User: The target is a type II toxin-antitoxin system PemK/MazF family toxin from Azospirillum doebereinerae.

Target sequence: MKRGDLVTIAQKGDYECKPRPAIVIQSDFFDAMDSVTVCLLTGERTEIATIRPALEPDEMNSLRERSWVQVDKIATIRRERVGKIFGRVSDTDMKRITASVAVFLGIA

Starting minibinder: MESIVEVSGVNPENEYIEFEIEYNGEKYHNFYFFEDPEEFEALGIEEGSRLKLTYTAEPEYQDVSLIVSKVEIVEQ

Modelled complex:
Amino acid sequence: MKRGDLVTIAQKGDYECKPRPAIVIQSDFFDAMDSVTVCLLTGERTEIATIRPALEPDEMNSLRERSWVQVDKIATIRRERVGKIFGRVSDTDMKRITASVAVFLGIA
Amino acid sequence: MESIVEVSGVNPENEYIEFEIEYNGEKYHNFYFFEDPEEFEALGIEEGSRLKLTYTAEPEYQDVSLIVSKVEIVEQ
Repeated sequence: MKRGDLVTIAQKGDYECKPRPAIVIQSDFFDAMDSVTVCLLTGERTEIATIRPALEPDEMNSLRERSWVQVDKIATIRRERVGKIFGRVSDTDMKRITASVAVFLGIA
Repeated sequence: MESIVEVSGVNPENEYIEFEIEYNGEKYHNFYFFEDPEEFEALGIEEGSRLKLTYTAEPEYQDVSLIVSKVEIVEQ
């Protein structure tokens, strides 16, 4: 599992399981840790969409529709809750995501 | 709806299974959390097990959400 991978996360919903797509944002330097830090994805454009990078579907990322990276919804989960790596973003898109995360966290 | 799925992963600690399910001609990776630990243990599910799921499905962003009402092991 590497930075820029798109993953499906096992998450228990109110009534049943609800799979959630996310992108790995932690440095590959920490790949041996028992946890992984991700940003959630959404298909809905929201009032804060100007800070959420847009991703267009392509063969590499395997997204089914235009998506936004929720840089404001960062989560650290156990690695075992990652079900499937279904795609990967381009280096160009990952640079945009990195910049947005840095702005959100107040470090750029 | 009813579907036969093949279990592709089992998480015993959190009592859930993983499988692929087809919805509207597309394949989705999905999970089912057992609420009853005795049911989970009694079924003896492992990777490669084939299950009949009785469920309702709702399209979600990127995924499909399942509300499962019944799980049965399919014998050969």

Advisor: Every structure and effect discussed here comes from comparing computer predictions, and none is measured.

User: What's the verdict on Asn14→Asp in the binder?

Advisor: Favourable: predicted binding improves. Asn14, in a loop, only grazes the target's Glu80, whereas Asp14 forms salt bridges with the target's Arg78 and Arg81. The binder's neighbouring Glu13 also pairs with Arg78. Negative charge probably suits this arginine-rich patch. This mutant becomes the working design, the baseline for comparison.

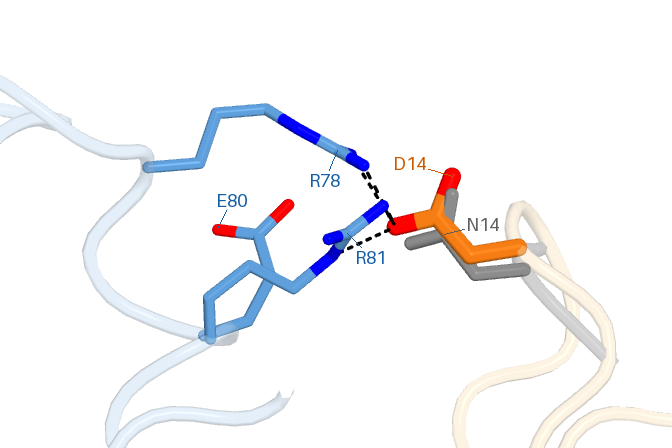
Asn14→Asp beside the target's Arg78, Glu80 and Arg81, with the old side chain gray, the new one orange and target residues blue. These views use one predicted model apiece and draw its polar contacts as dashes; only those that persist from model to model count as bonds in the text.

User: Does Gln62→Asn leave binding unchanged?

Advisor: No, predicted binding goes down sharply. From its loop, Gln62 rests against the target's Pro21, Leu63, Arg64 and Phe86 and hydrogen-bonds to the backbone of the target's Ser62 and Arg64. With Asn, no reliable bound structure emerges. The amide is kept but sits one carbon closer to the backbone, perhaps too short to reach those partners. Gln62 stays.

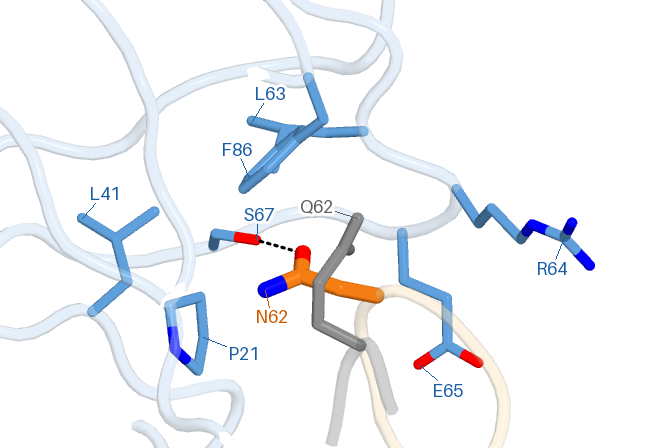
Gln62→Asn with the target's Pro21, Leu63, Arg64 and Phe86.

User: Categorise Glu35→Tyr: affinity-enhancing, affinity-reducing or affinity-neutral.

Advisor: Affinity-reducing, by prediction. Glu35 is a loop residue with no consistent target contact, yet the Tyr mutant cannot be placed on the target with confidence. The contacts don't explain the loss, and Glu35 is kept.

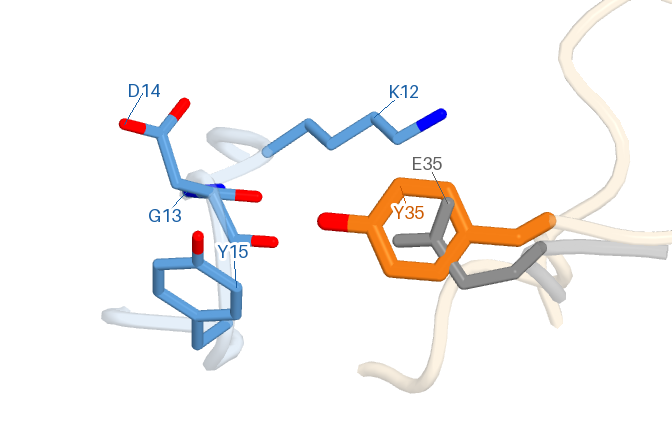
Glu35→Tyr laid onto the earlier design's pose, near the target's Lys12, Gly13, Asp14 and Tyr15.

User: How does Tyr16→Phe alter the way the binder recognises the target?

Advisor: Predicted recognition is essentially unchanged. On the binder's second strand, both rings lie against the target's Ala10 and Arg81. Phe gives up the hydrogen bond to the backbone of the target's Glu80, and the binder's Glu20 loses a salt bridge to the target's Lys84. The hydroxyl appears dispensable, but with nothing gained the replacement isn't adopted.

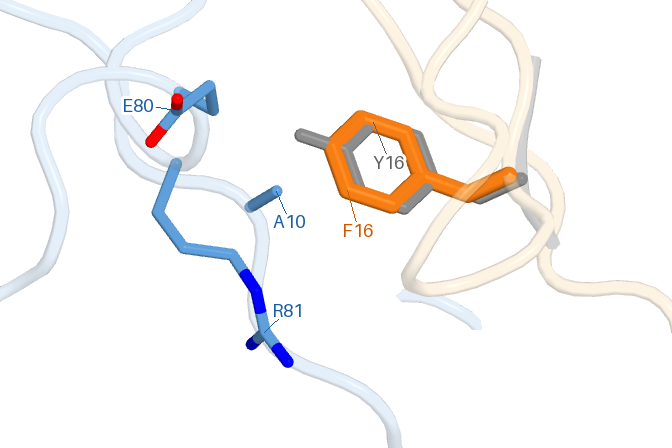
Tyr16→Phe with the target's Ala10, Glu80 and Arg81.

User: Judge the Tyr16→Leu mutant: does binding to the target drop?

Advisor: No, it is predicted to climb. Leu only brushes the target's Ala10 and Arg81 and makes no hydrogen bond to Glu80. Elsewhere, the binder's Glu13 is no longer close to the like-charged Glu80, but its Glu20 and Tyr61 lose bonds to the target's Lys84 and Ser67. Reduced repulsion may help, though the contacts don't clearly account for the gain. Leu16 joins the working design.

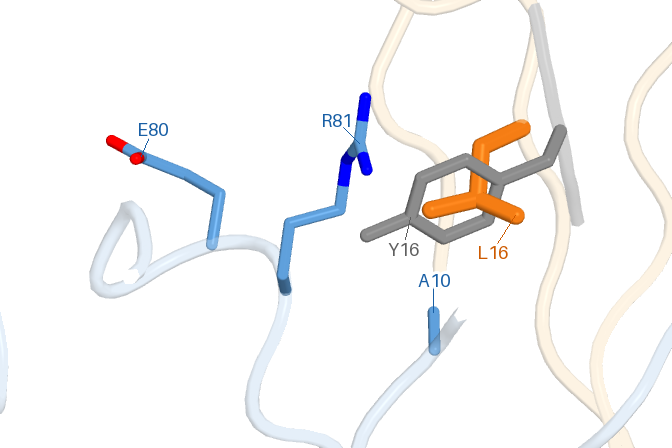
Tyr16→Leu with the target's Ala10, Glu80 and Arg81.

User: Is binding lost with Glu20→Asp?

Advisor: Yes, modelled binding declines. Neither side chain holds a stable target contact from this spot on the second strand. The binder's Tyr61 switches its hydrogen bond from the backbone of the target's Thr42 to Ser67, which offers no obvious explanation. The working design keeps Glu20.

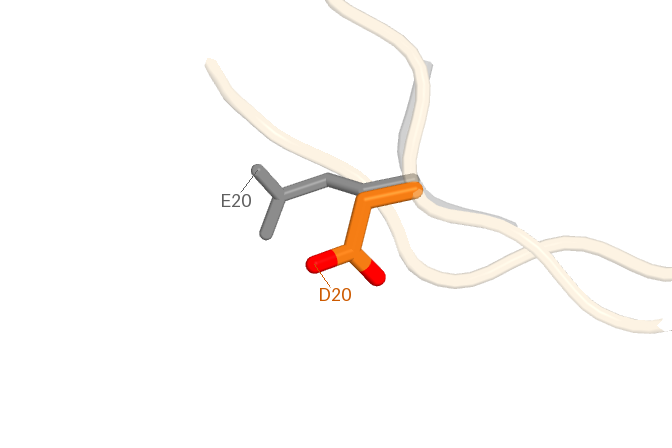
Glu20→Asp, with no target residue close enough to be drawn.

User: What's the verdict on Gln62→Glu?

Advisor: Strongly unfavourable, with much weaker predicted binding and no dependable bound arrangement. Glu matches Gln in length, but it is charged and its side chain cannot donate a hydrogen bond to the target backbone at Ser62 or Arg64. Taken with the Asn mutant, this suggests that the site needs both the reach and the neutral amide of Gln62, which stays.

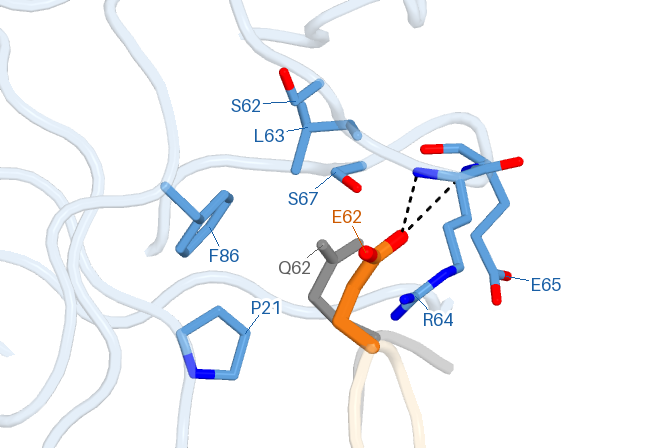
Gln62→Glu with the target's Pro21, Ser62, Leu63, Arg64 and Phe86.

User: Does Asp14→Leu leave binding unchanged?

Advisor: No, computed binding goes down. The salt bridges to the target's Arg78 and Arg81 give way to glancing contacts with those residues and Glu80, and the binder's Phe33 loses its packing against Arg81. Both neutral residues seen here, Asn and Leu, fare worse than Asp, which points to charge as the useful feature. Asp14 remains.

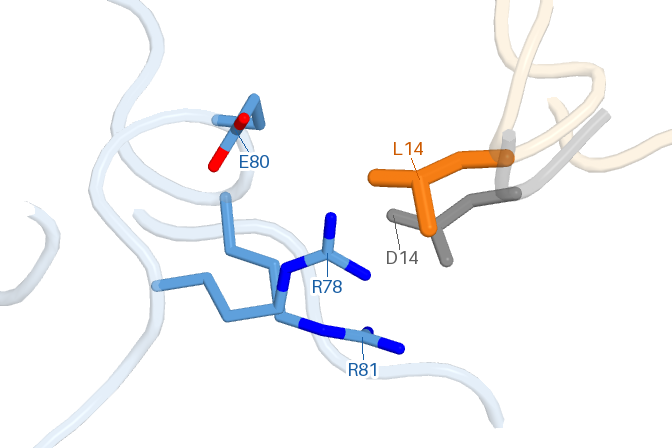
Asp14→Leu with the target's Arg78, Glu80 and Arg81.

User: How would you categorise the effect of Phe33→Glu/Tyr61→Phe on affinity?

Advisor: Strongly affinity-enhancing in the predictions. On the third strand, Phe33 lies against the target's Ala10, Lys12, Cys17 and Arg81, while Glu33 forms salt bridges with Lys12 and Arg81. In the binder's loop, Phe61 keeps Tyr's packing on the target's Pro21, Leu41, Thr42, Gly43 and Ser67, but drops the Glu65 contact and the hydrogen bond to Thr42.

An acid between two basic residues is a plausible source of the gain, although the two replacements can't be credited separately. Both enter the working design.

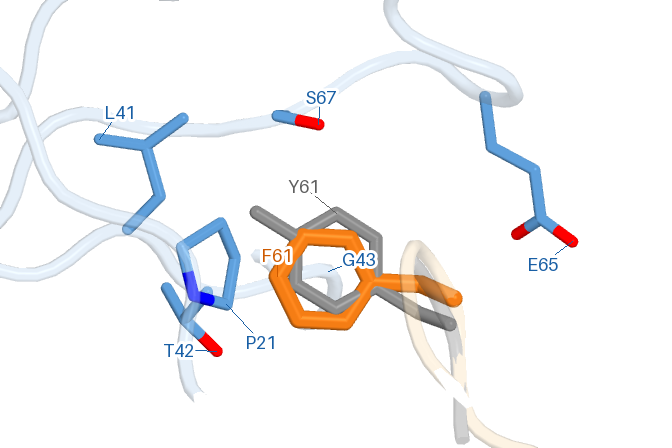
Tyr61→Phe with the target's Pro21, Leu41, Thr42, Gly43, Glu65 and Ser67.

User: How does Asp14→Glu/Leu66→Arg alter recognition of the target?

Advisor: Predicted recognition worsens greatly, and the binder has no trustworthy placement. In the working design, Asp14 pairs with the target's Arg81, and Leu66, on the fifth strand, just reaches the target's Glu16. The longer acid might misalign the salt bridge, or Arg might disturb the strand, but the blame can't be assigned. Neither is kept.

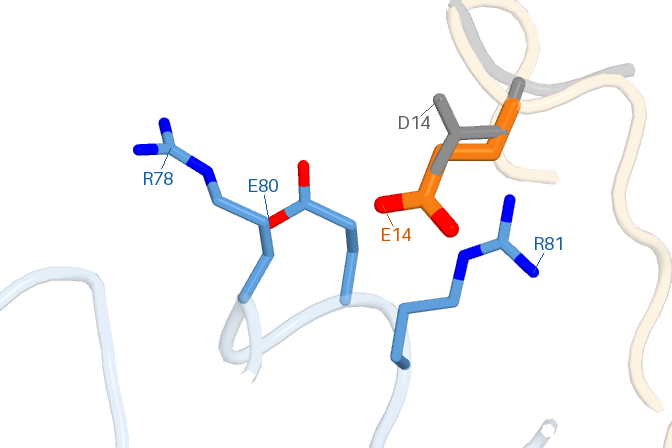
Asp14→Glu laid onto the earlier design's pose, beside the target's Arg78, Glu80 and Arg81.

User: Judge Glu33→Tyr/Phe61→Tyr: does binding drop?

Advisor: Yes, it drops steeply in the prediction. Tyr33 packs against the target's Lys12, Cys17 and Arg81 and hydrogen-bonds to Arg81, but both salt bridges are gone. Tyr61 adds contact with the target's Glu65 and a hydrogen bond to Ser67. These additions may be poor compensation for the lost charge pairing, though again both positions change together. Glu33 and Phe61 stay.

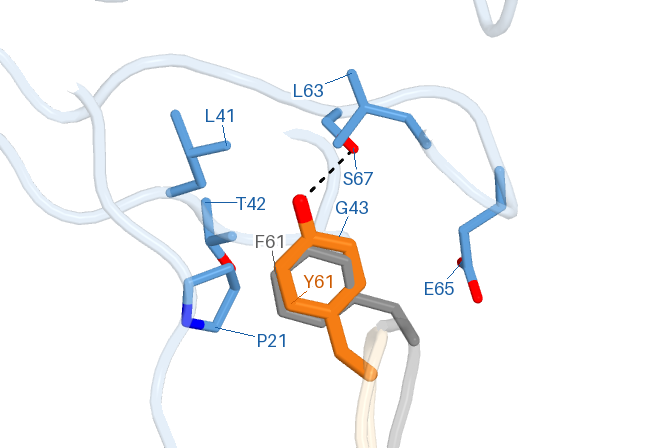
Phe61→Tyr with the target's Pro21, Leu41, Thr42, Gly43, Glu65 and Ser67.

User: Is binding lost with His29→Asn?

Advisor: Yes, predicted binding declines. His29, on the third strand, sits against the target's Gly83 and Lys84. Asn29 trades Gly83 for the target's Thr8 and adds a hydrogen bond to the Lys84 backbone. That looks like a reasonable exchange, so the contacts leave the decline unexplained. The working design retains His29.

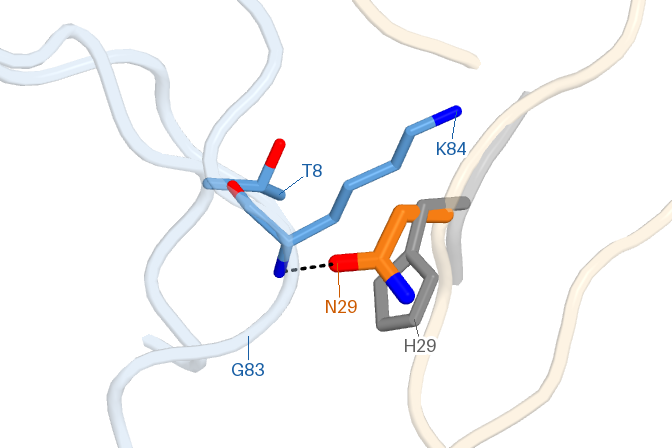
His29→Asn with the target's Thr8, Gly83 and Lys84.

User: What's the verdict on Phe31→Val?

Advisor: Very unfavourable: predicted binding is far weaker, with no convincing complex. Phe31 extends from the third strand across the target's Thr8, Ile9, Ala10, Pro19 and Gly83. These small, largely nonpolar residues offer a surface that a broad ring can cover and Val probably cannot. Phe31 is kept.

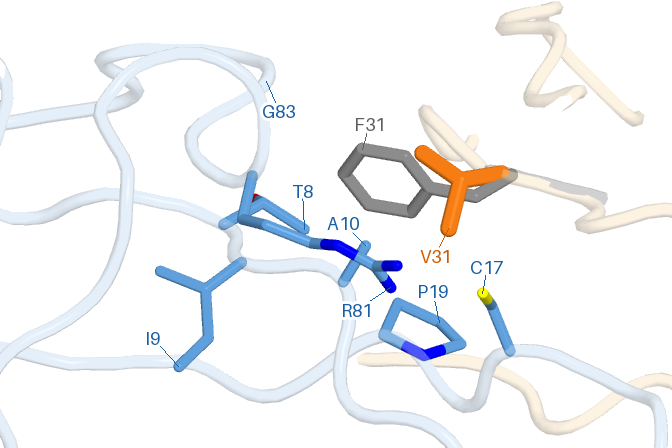
Phe31→Val laid onto the earlier design's pose, among the target's Thr8, Ile9, Ala10, Pro19 and Gly83.

User: Does Phe31→Val/Glu35→Lys leave binding unchanged?

Advisor: No, modelled binding falls a long way, and the binder shifts on the target. Val31 leaves the ring's patch and only skims the target's Glu80, while position 35 swaps a faint contact with the target's Tyr15 for one with the target's Asp14. The binder's Glu26 and Lys27 both lose their bonds to the target's Arg64. Val31 is already damaging alone, and Lys35 doesn't rescue it. Neither is adopted.

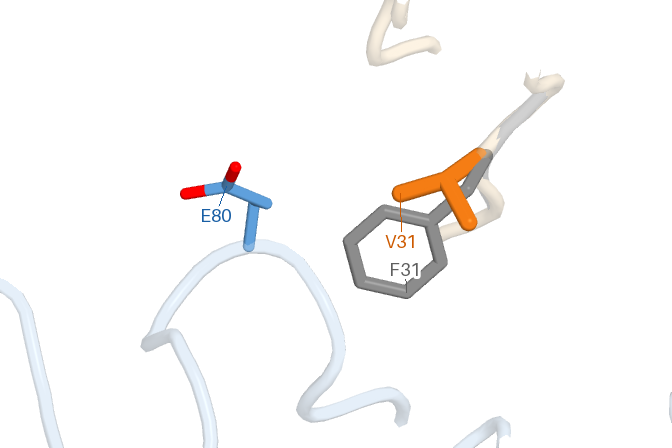
Phe31→Val near the target's Glu80, with the old binder laid onto the new pose.

User: Which affinity category fits Tyr28→Leu/Phe61→Tyr?

Advisor: Affinity-reducing, as computed. Tyr28, on the third strand, packs against the target's Arg64, which Leu hardly reaches. The binder's Lys27 and Gln62 also lose backbone hydrogen bonds to that arginine. Tyr61 gains a hydrogen bond to the backbone of the target's Thr42 but loses contact with Leu41 and Ser67. The Tyr28 ring may hold Arg64 in place for its other partners, though either replacement could be responsible. Both are set aside.

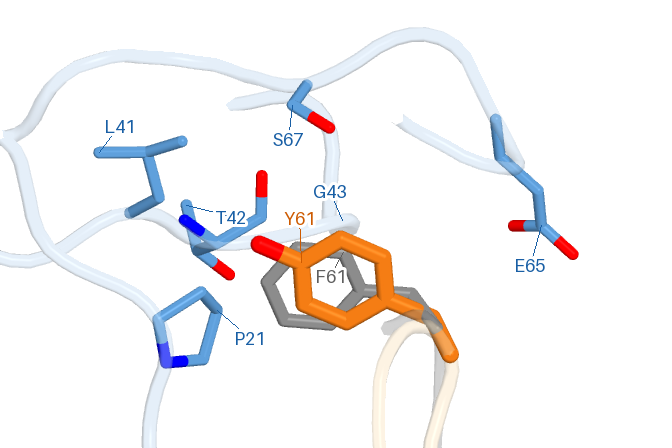
Phe61→Tyr beside the target's Pro21, Leu41, Thr42, Gly43 and Ser67.

User: How does Glu20→Asp/His29→Asn alter the way the binder recognises the target?

Advisor: Predicted recognition improves. Where Glu20 has no lasting contact, Asp20 forms a salt bridge with the target's Lys84. Asn29 again exchanges the target's Gly83 for Thr8, keeps touching Lys84 and hydrogen-bonds to its backbone.

Each replacement is unfavourable alone, although Asp20 was assessed in an earlier working design. Together they engage both the side chain and the backbone of one lysine, and the smaller Asn may let Asp reach it. Both are carried forward.

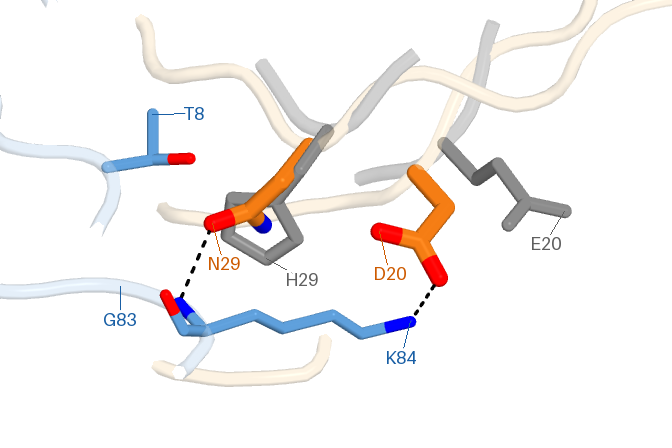
His29→Asn and Glu20→Asp with the target's Thr8, Gly83 and Lys84.

User: Judge Leu16→Ala: does binding drop?

Advisor: Yes, it is expected to drop. Leu16 by now packs against the target's Ala10 and Arg81, whereas Ala makes no sustained contact. The binder's Glu33 also loses its salt bridge to Arg81. With Leu outperforming both Ala and Tyr, and Phe matching Tyr, a medium-sized nonpolar side chain seems to fit best. Leu16 stays.

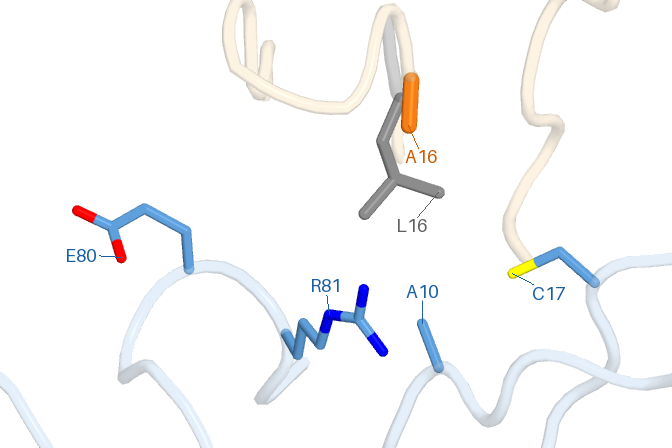
Leu16→Ala with the target's Ala10, Cys17, Glu80 and Arg81.

User: Is binding lost with Glu26→Asp?

Advisor: No, predicted binding is about the same. Either acid forms a salt bridge from the third strand to the target's Arg64, whose long, flexible side chain can presumably absorb the difference in length. The working design keeps Glu26.

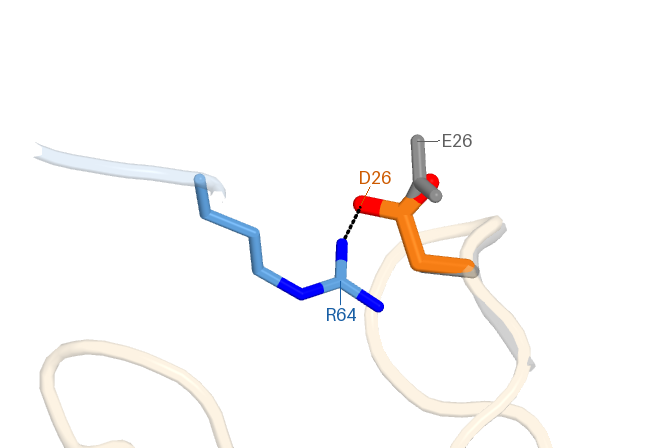
Glu26→Asp with the target's Arg64.

User: What's the verdict on Asn30→Phe?

Advisor: Unfavourable, with far weaker predicted binding. Asn30, on the third strand, rests against the target's Pro19, and the Phe mutant yields no credible docked structure. Aromatic rings often pack well on proline, but there may be too little room here. Asn30 stays.

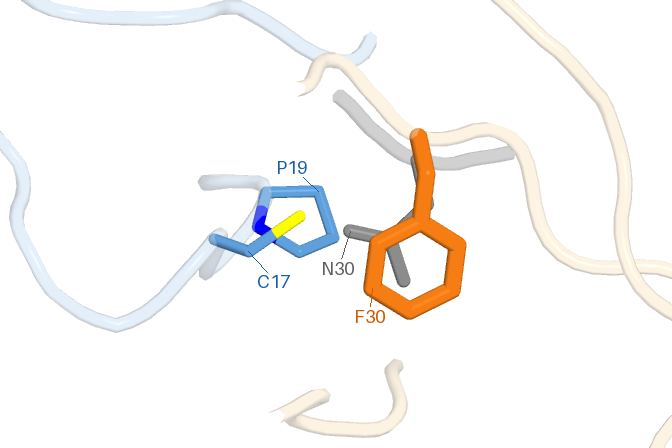
Asn30→Phe with the target's Cys17 and Pro19.

User: Which design comes out best overall?

Advisor: The working design carrying Asn14→Asp/Tyr16→Leu/Glu20→Asp/His29→Asn/Phe33→Glu/Tyr61→Phe. It is predicted to bind far better than the starting minibinder, and its interface is modelled with confidence.

Its sequence is: MESIVEVSGVNPEDELIEFDIEYNGEKYNNFYEFEDPEEFEALGIEEGSRLKLTYTAEPEFQDVSLIVSKVEIVEQ

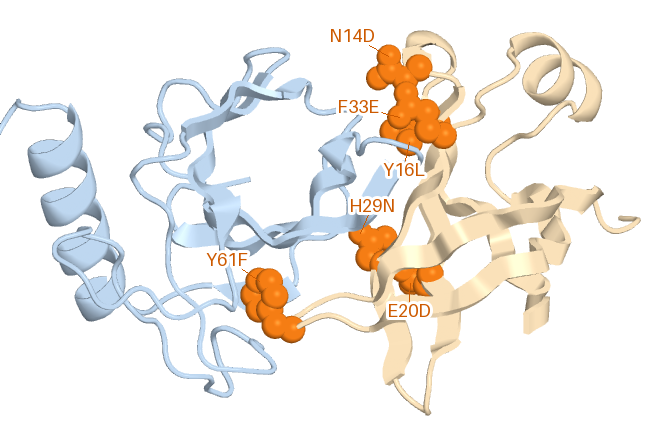
The whole final complex, with the target pale blue, the binder pale orange and side chains that differ from the start as orange spheres.

User: What does this target want from a binder?

Advisor: The predictions favour two anchors on the binder. Phe31 supplies a broad ring over the target's Thr8, Ile9, Ala10, Pro19 and Gly83, and Gln62 supplies a long, neutral amide that bonds to the target backbone at Ser62 and Arg64.

Around them, the predictions favour acids facing the target's basic residues: Asp14 for Arg78 and Arg81, Glu33 for Lys12 and Arg81, either Glu or Asp at 26 for Arg64, and Asp20 together with Asn29 for Lys84. A medium-sized nonpolar residue such as Leu suits binder position 16. The best design also has Tyr28 against the target's Arg64 and Phe61 against its Pro21 and Leu41, though these two and Glu33 are only assessed in double mutants.

The predictions argue against shortening or charging Gln62, shrinking Phe31 to Val or Leu16 to Ala, removing the charge at 14, and placing bulky rings at 30 or 35. An added hydrogen bond is no guarantee of improvement, and replacements that share a target residue are best judged together.